# Mutations in a minibinder for a halobacterial response regulator

Our target was a response regulator from Halobacteria.

Target sequence: MADVLIVEDLGLQRAVLRGFLSTTHTVVGEATTEREAVRLARHHAPDVVVMDLNLERGNGVEATAVIKTLDPSIAVVVSTVTVTEAVREQAMEAGADAYLSKPYGKADLLEAIESTLG

Starting binder sequence: MSLKDRITHRRQKKELKALGAEYKEWAKQVPHGRKLAKKGLDKLQKFMRESNDKLFDEEMLNILMEAGIILHAFLQ

Every structure and effect you will meet here was predicted by a structural model, and none was verified by measurement.

## Met48Val

Consider Met48Val: relative to the starting design, it raised the predicted affinity. Met48, in the binder's second helix, had rested against target Leu12, whereas the shorter valine only grazed target Leu12 and Ala15. A compact, less flexible side chain may have fitted more easily, though such light contacts hardly explained the gain. Binder Leu64 also picked up target Leu12, and binder Ile69 reached target Pro103. This mutant became the current lead.

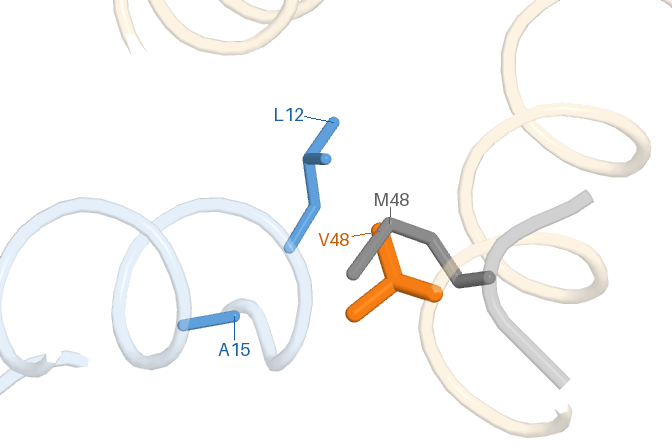
Met48Val beside target Leu12 and Ala15, with the old side chain in gray, the new one in orange and target residues in blue. In every panel, a dashed line is a polar contact in that particular model; the discussion ignores those that don't recur across predictions.

## Glu58Lys

The predicted effect of Glu58Lys was a large drop in target engagement relative to the current lead. Glu58, in the binder's third helix, had lain against target Lys106, but lysine found no lasting partner. Putting one positive charge beside another probably turned attraction into repulsion, and Glu58 stayed.

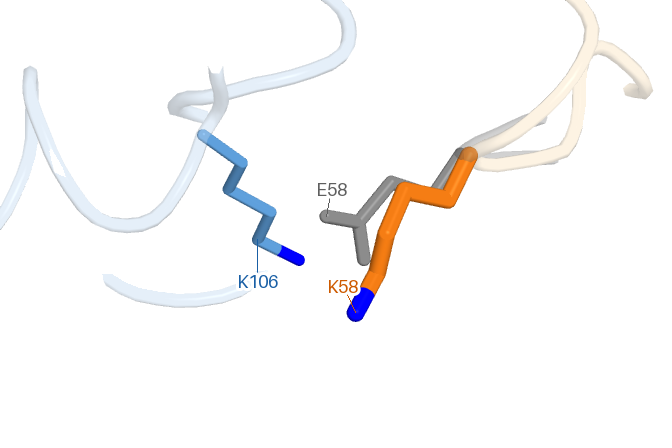
Glu58Lys beside target Lys106.

## Ile69Thr

The Ile69Thr mutant was predicted to bind about as well as the current lead. Like isoleucine, threonine at this third-helix position touched target Lys102 and Pro103, while binder Gln45 gained a contact with target Leu12. Both side chains branch close to the backbone, which may have let one stand in for the other. The lead was unchanged.

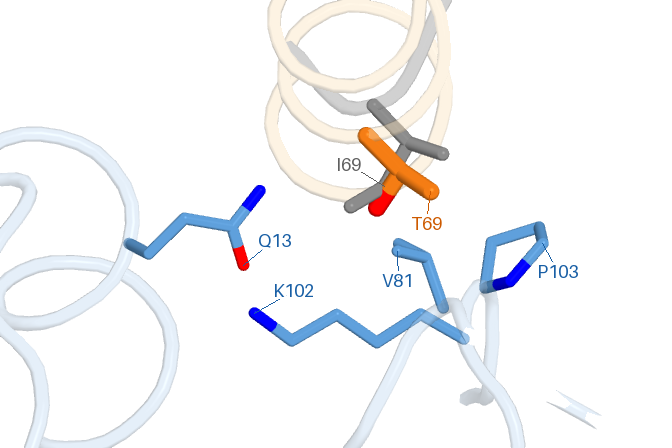
Ile69Thr among target Gln13, Val81, Lys102 and Pro103.

## Leu61Pro

One would have expected the Leu61Pro mutant to bind far more weakly than the current lead. From the binder's third helix, Leu61 had nestled against target Val16, Gly19 and Phe20; with proline, the binder could not be placed reliably. Proline has less reach and disrupts a helix's backbone hydrogen bonds, and either could have mattered. Leucine stayed.

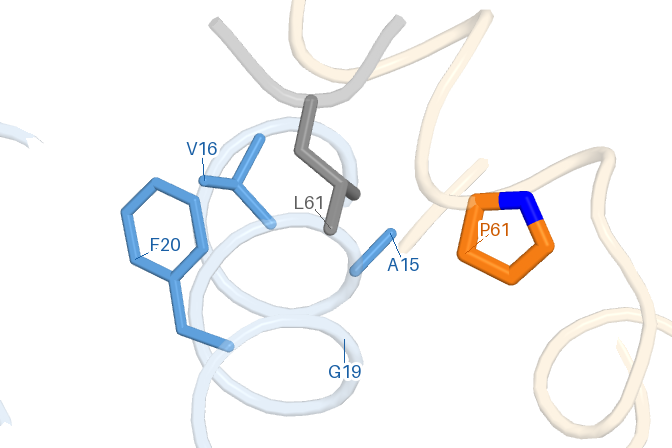
Leu61Pro laid onto the earlier design's pose, with target Ala15, Val16, Gly19 and Phe20.

## Leu44Phe

Now take Leu44Phe, which neither raised nor lowered the computed affinity relative to the current lead. Both the old and the new side chain leaned on target Leu12 from the binder's second helix. There was apparently room for a ring, but it found no additional partner, and the mutation was not kept.

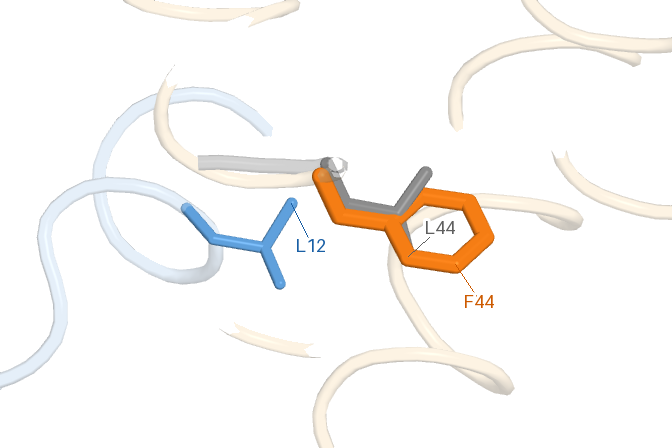
Leu44Phe beside target Leu12.

## Glu66Met

With Glu66Met, modelled target engagement was reduced relative to the current lead. Glu66, in the binder's third helix, had made no persistent contact with the target, whereas methionine reached target Pro103. Notice that an added contact did not make a better design. Perhaps losing a negative charge or exposing a greasy side chain cost more than the contact repaid. Glu66 was retained.

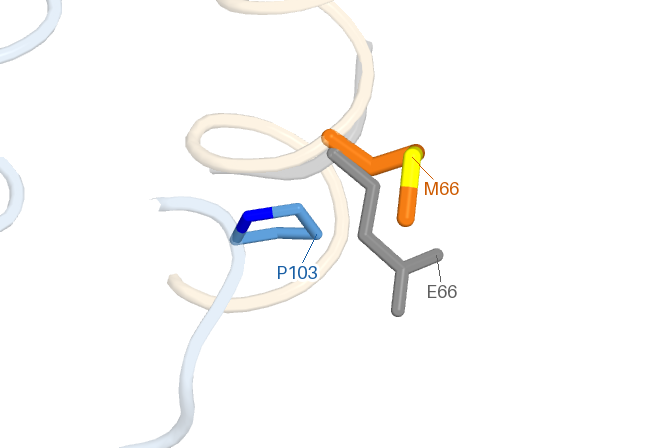
Glu66Met beside target Pro103.

## Gly33Asp and Asp53Thr

The mutant carrying Gly33Asp and Asp53Thr was predicted to bind more avidly than the current lead. Both positions lay in binder loops, and position 33 had no stable target contact before or after. Asp53 had formed a salt bridge with target Arg18, which threonine merely brushed, and binder Ile69 lost its contact with target Pro103.

These contacts did not explain the improvement, and neither mutation could be credited alone. Both were carried forward in the new lead.

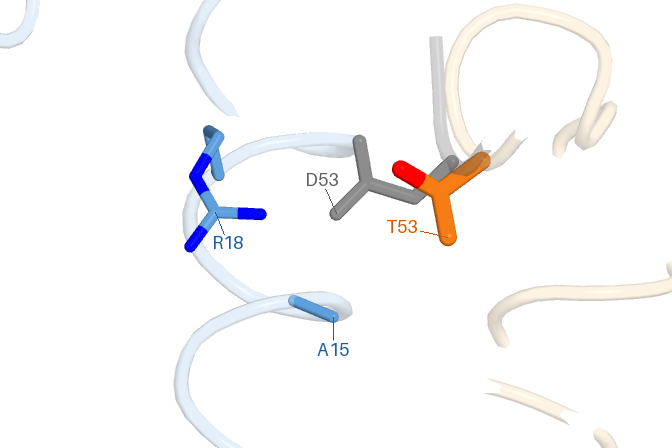
Asp53Thr near target Ala15 and Arg18.

## Leu61Asp

For Leu61Asp, the expectation was much weaker binding than for the current lead. Leucine's fit against target Val16, Gly19 and Phe20 gave way to a complex with no dependable arrangement. Aspartate is short and charged, and burying it against this nonpolar patch would presumably have been costly. The mutation was dropped.

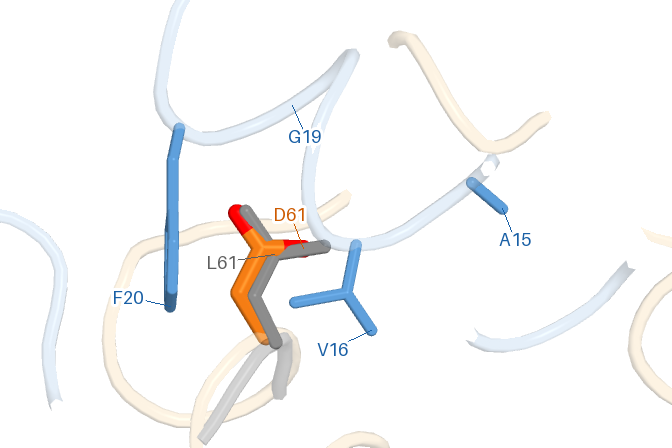
Leu61Asp superimposed on the earlier design's pose, with target Ala15, Val16, Gly19 and Phe20.

## Arg49Glu and Ile69Val

Consider Arg49Glu together with Ile69Val: predicted affinity stayed level with that of the current lead. Position 49, in the binder's second helix, held no lasting target contact with either charge. At position 69, isoleucine had touched target Lys102, and valine touched target Val81 and Pro103 as well. That wider contact brought the pair no net benefit, and neither mutation was kept.

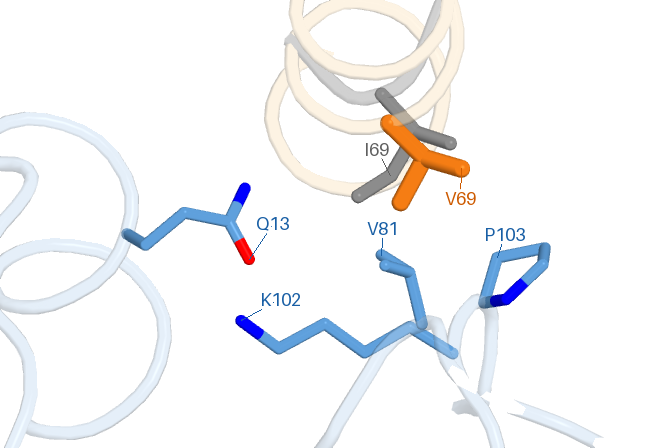
Ile69Val among target Gln13, Val81, Lys102 and Pro103.

## Leu44Tyr

Leu44Tyr left computed target engagement comparable to that of the current lead. Tyrosine preserved the contact with target Leu12, although binder Leu64 slipped away from target Val16. As with phenylalanine, position 44 seemed to tolerate an aromatic ring without profiting from it. Leu44 remained.

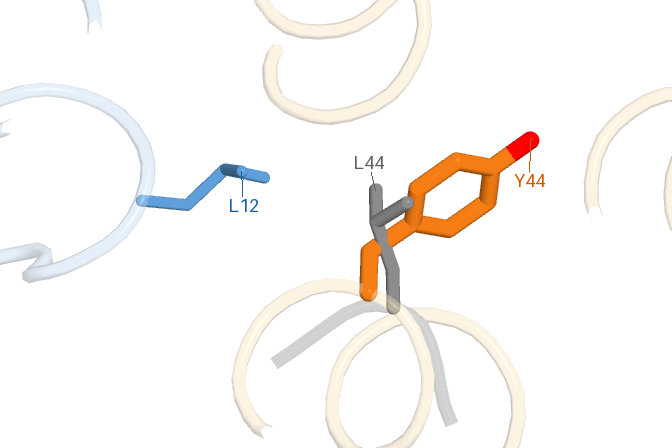
Leu44Tyr beside target Leu12.

## Leu61Thr

The Leu61Thr mutant was predicted to bind far less avidly than the current lead. No trustworthy binding arrangement emerged to replace leucine's contacts with target Val16, Gly19 and Phe20. Threonine is uncharged, so charge could not be the whole story at this position. It is also shorter, more polar and less suited to a helix than leucine, any of which may have hurt. The lead kept Leu61.

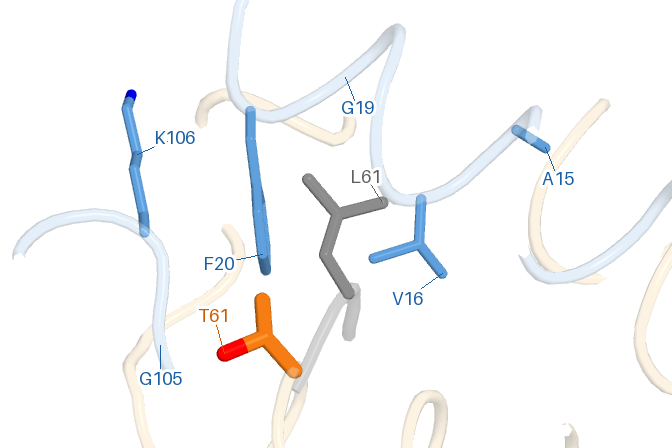
Leu61Thr with target Ala15, Val16, Gly19, Phe20, Gly105 and Lys106.

## Leu61Tyr

One would have expected Leu61Tyr to bind more weakly than the current lead, though the loss was milder than with proline, aspartate or threonine. Tyrosine still covered target Val16, Gly19 and Phe20, while binder Ile69 gained target Pro103 and binder His72 gained target Leu10. The ring plausibly supplied the needed nonpolar surface, but in a less suitable shape. It was not adopted.

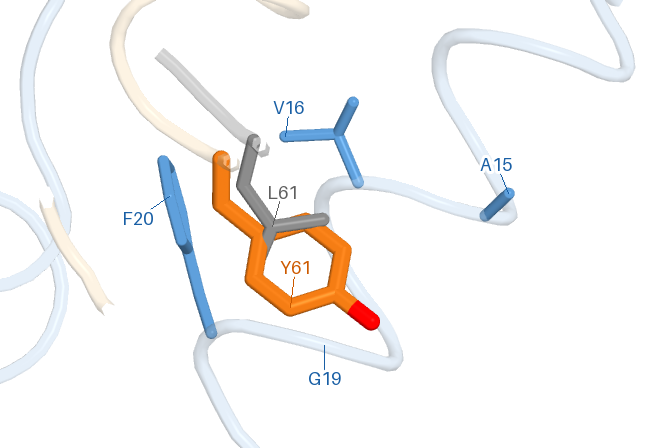
Leu61Tyr with target Ala15, Val16, Gly19 and Phe20.

## Glu58Tyr and Met65Phe

Now take Glu58Tyr with Met65Phe, which sharply lowered predicted affinity relative to the current lead. In the binder's third helix, Glu58 had met target Lys106, and Met65 had fitted among target Val16, Lys102, Pro103 and Tyr104. With both replaced, the binder's placement became uncertain. The lost negative charge, a rigid ring in place of flexible methionine, or both could have been responsible. Neither mutation was kept.

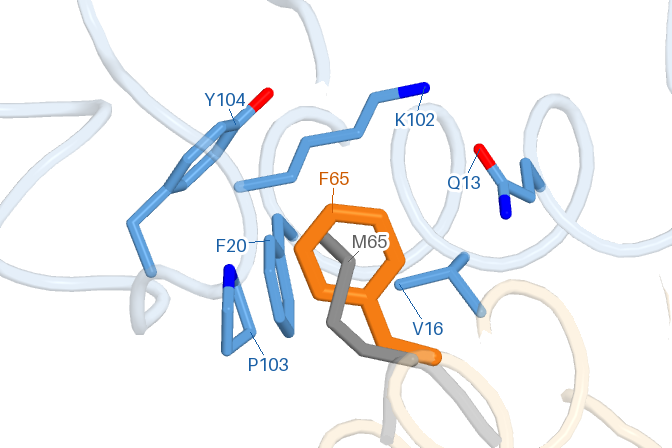
Met65Phe among target Gln13, Val16, Phe20, Lys102, Pro103 and Tyr104.

## Leu61Lys

The modelled effect of Leu61Lys was greatly reduced target engagement relative to the current lead. Without leucine against target Val16, Gly19 and Phe20, there was again no convincing bound structure. Lysine has length to spare, but its charged tip probably suited this nonpolar patch as poorly as aspartate had. The lead stood.

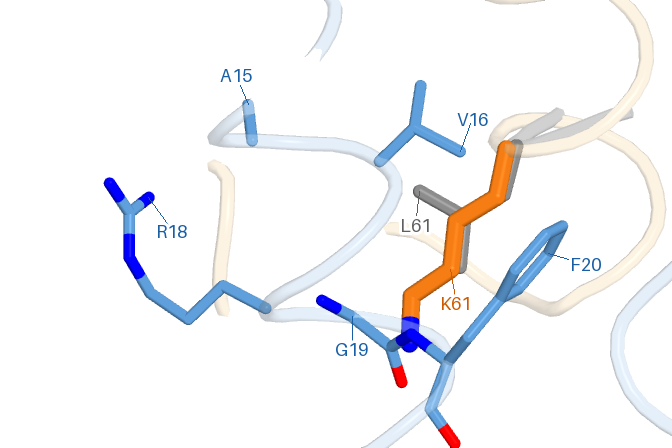
Leu61Lys laid onto the earlier design's pose, with target Ala15, Val16, Arg18, Gly19 and Phe20.

## Ile69Thr in the binder carrying Asp33 and Thr53

This Ile69Thr mutant was predicted to bind far more avidly than the current lead. Where isoleucine had touched only target Lys102, threonine lay against target Val81, Lys102 and Pro103 and made a hydrogen bond to target Gln13. Binder His72 also gained a contact with target Leu10. With a methyl group and a hydroxyl, threonine seemed well matched to this partly polar site.

Recall that the same mutation had made little difference earlier, when that hydrogen bond was absent. The two backgrounds differed only by Gly33Asp and Asp53Thr, so those loop mutations may have altered how the binder sat. This mutant became the lead.

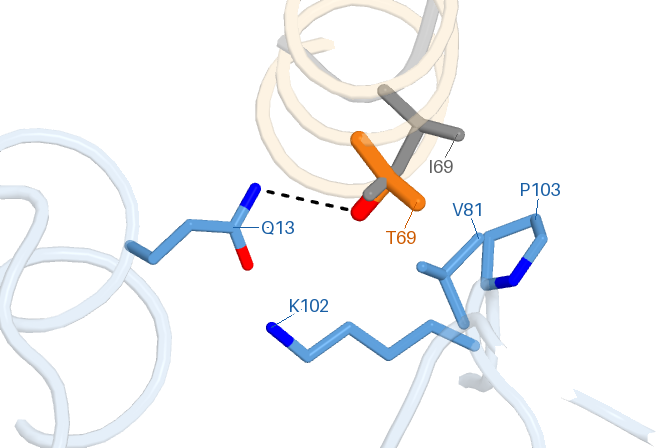
Ile69Thr with target Gln13, Val81, Lys102 and Pro103.

## Leu41Val

One would have expected Leu41Val to bind much more weakly than the current lead. Leu41, in the binder's second helix, had only skimmed target Leu12, whereas valine settled against target Leu10. Binder Gln45 gained a hydrogen bond to the backbone of target Gly11, and binder Gln76 reached target Asn54.

But look at what went missing: binder Leu64 left target Leu12, and binder Thr69 lost its hydrogen bond to target Gln13. The shorter side chain may have shifted the helices, trading valuable contacts for lesser ones. Leu41 stayed.

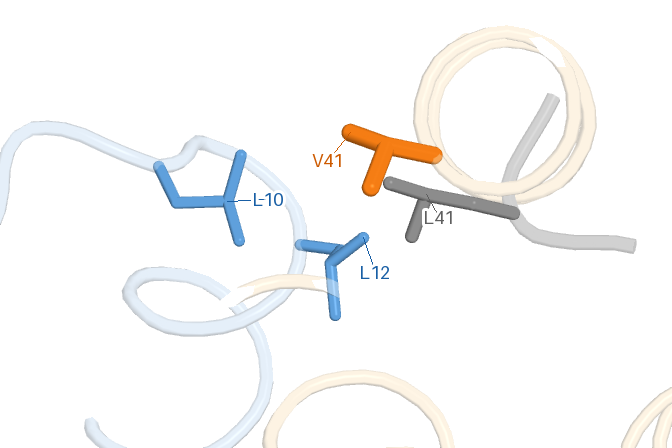
Leu41Val near target Leu10 and Leu12.

## Gly33Asp, Met48Val, Asp53Thr and Ile69Thr together

The best design overall carried these four mutations. It was predicted to bind far better than the starting design, and its interface was modelled with confidence.

Final binder sequence: MSLKDRITHRRQKKELKALGAEYKEWAKQVPHDRKLAKKGLDKLQKFVRESNTKLFDEEMLNILMEAGTILHAFLQ

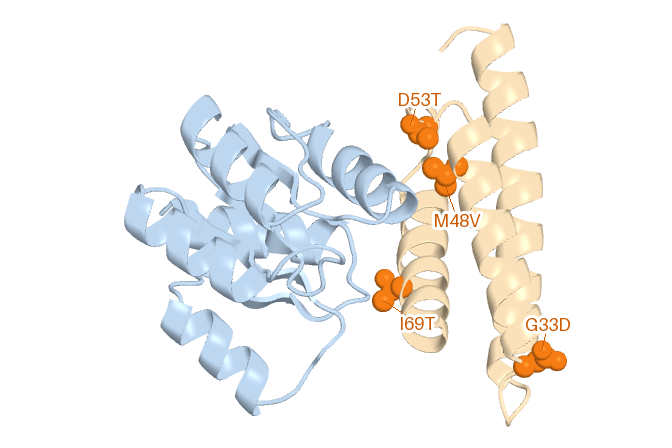
The whole final complex, with the target in pale blue, the binder in pale orange and the side chains that differ from the start as orange spheres.

So what did this target want from a binder? The predictions favored an interface carried mainly by the binder's third helix, with a nonpolar center. Leu61 covered target Val16, Gly19 and Phe20, Leu64 met target Leu12 and Val16, and Met65 lay among target Val16, Phe20, Pro103 and Tyr104. On either side, they favored glutamate at 58 beside target Lys106 and, with Asp33 and Thr53 present, threonine at 69 bonding to target Gln13. Binder Glu66, preferred over methionine, ended up against target Pro103, and binder His72 against target Leu10.

In the binder's second helix, the predictions favored compact valine at 48 beside target Leu12 and leucine at 41, while position 44 accepted leucine, phenylalanine or tyrosine.

They argued most strongly against proline, threonine or a charge at binder position 61, where even tyrosine fell short of leucine, and against lysine at 58, valine at 41 and paired aromatics at 58 and 65. Extra contacts alone were a poor guide: the favored design kept its nonpolar center intact and matched the polar groups around it.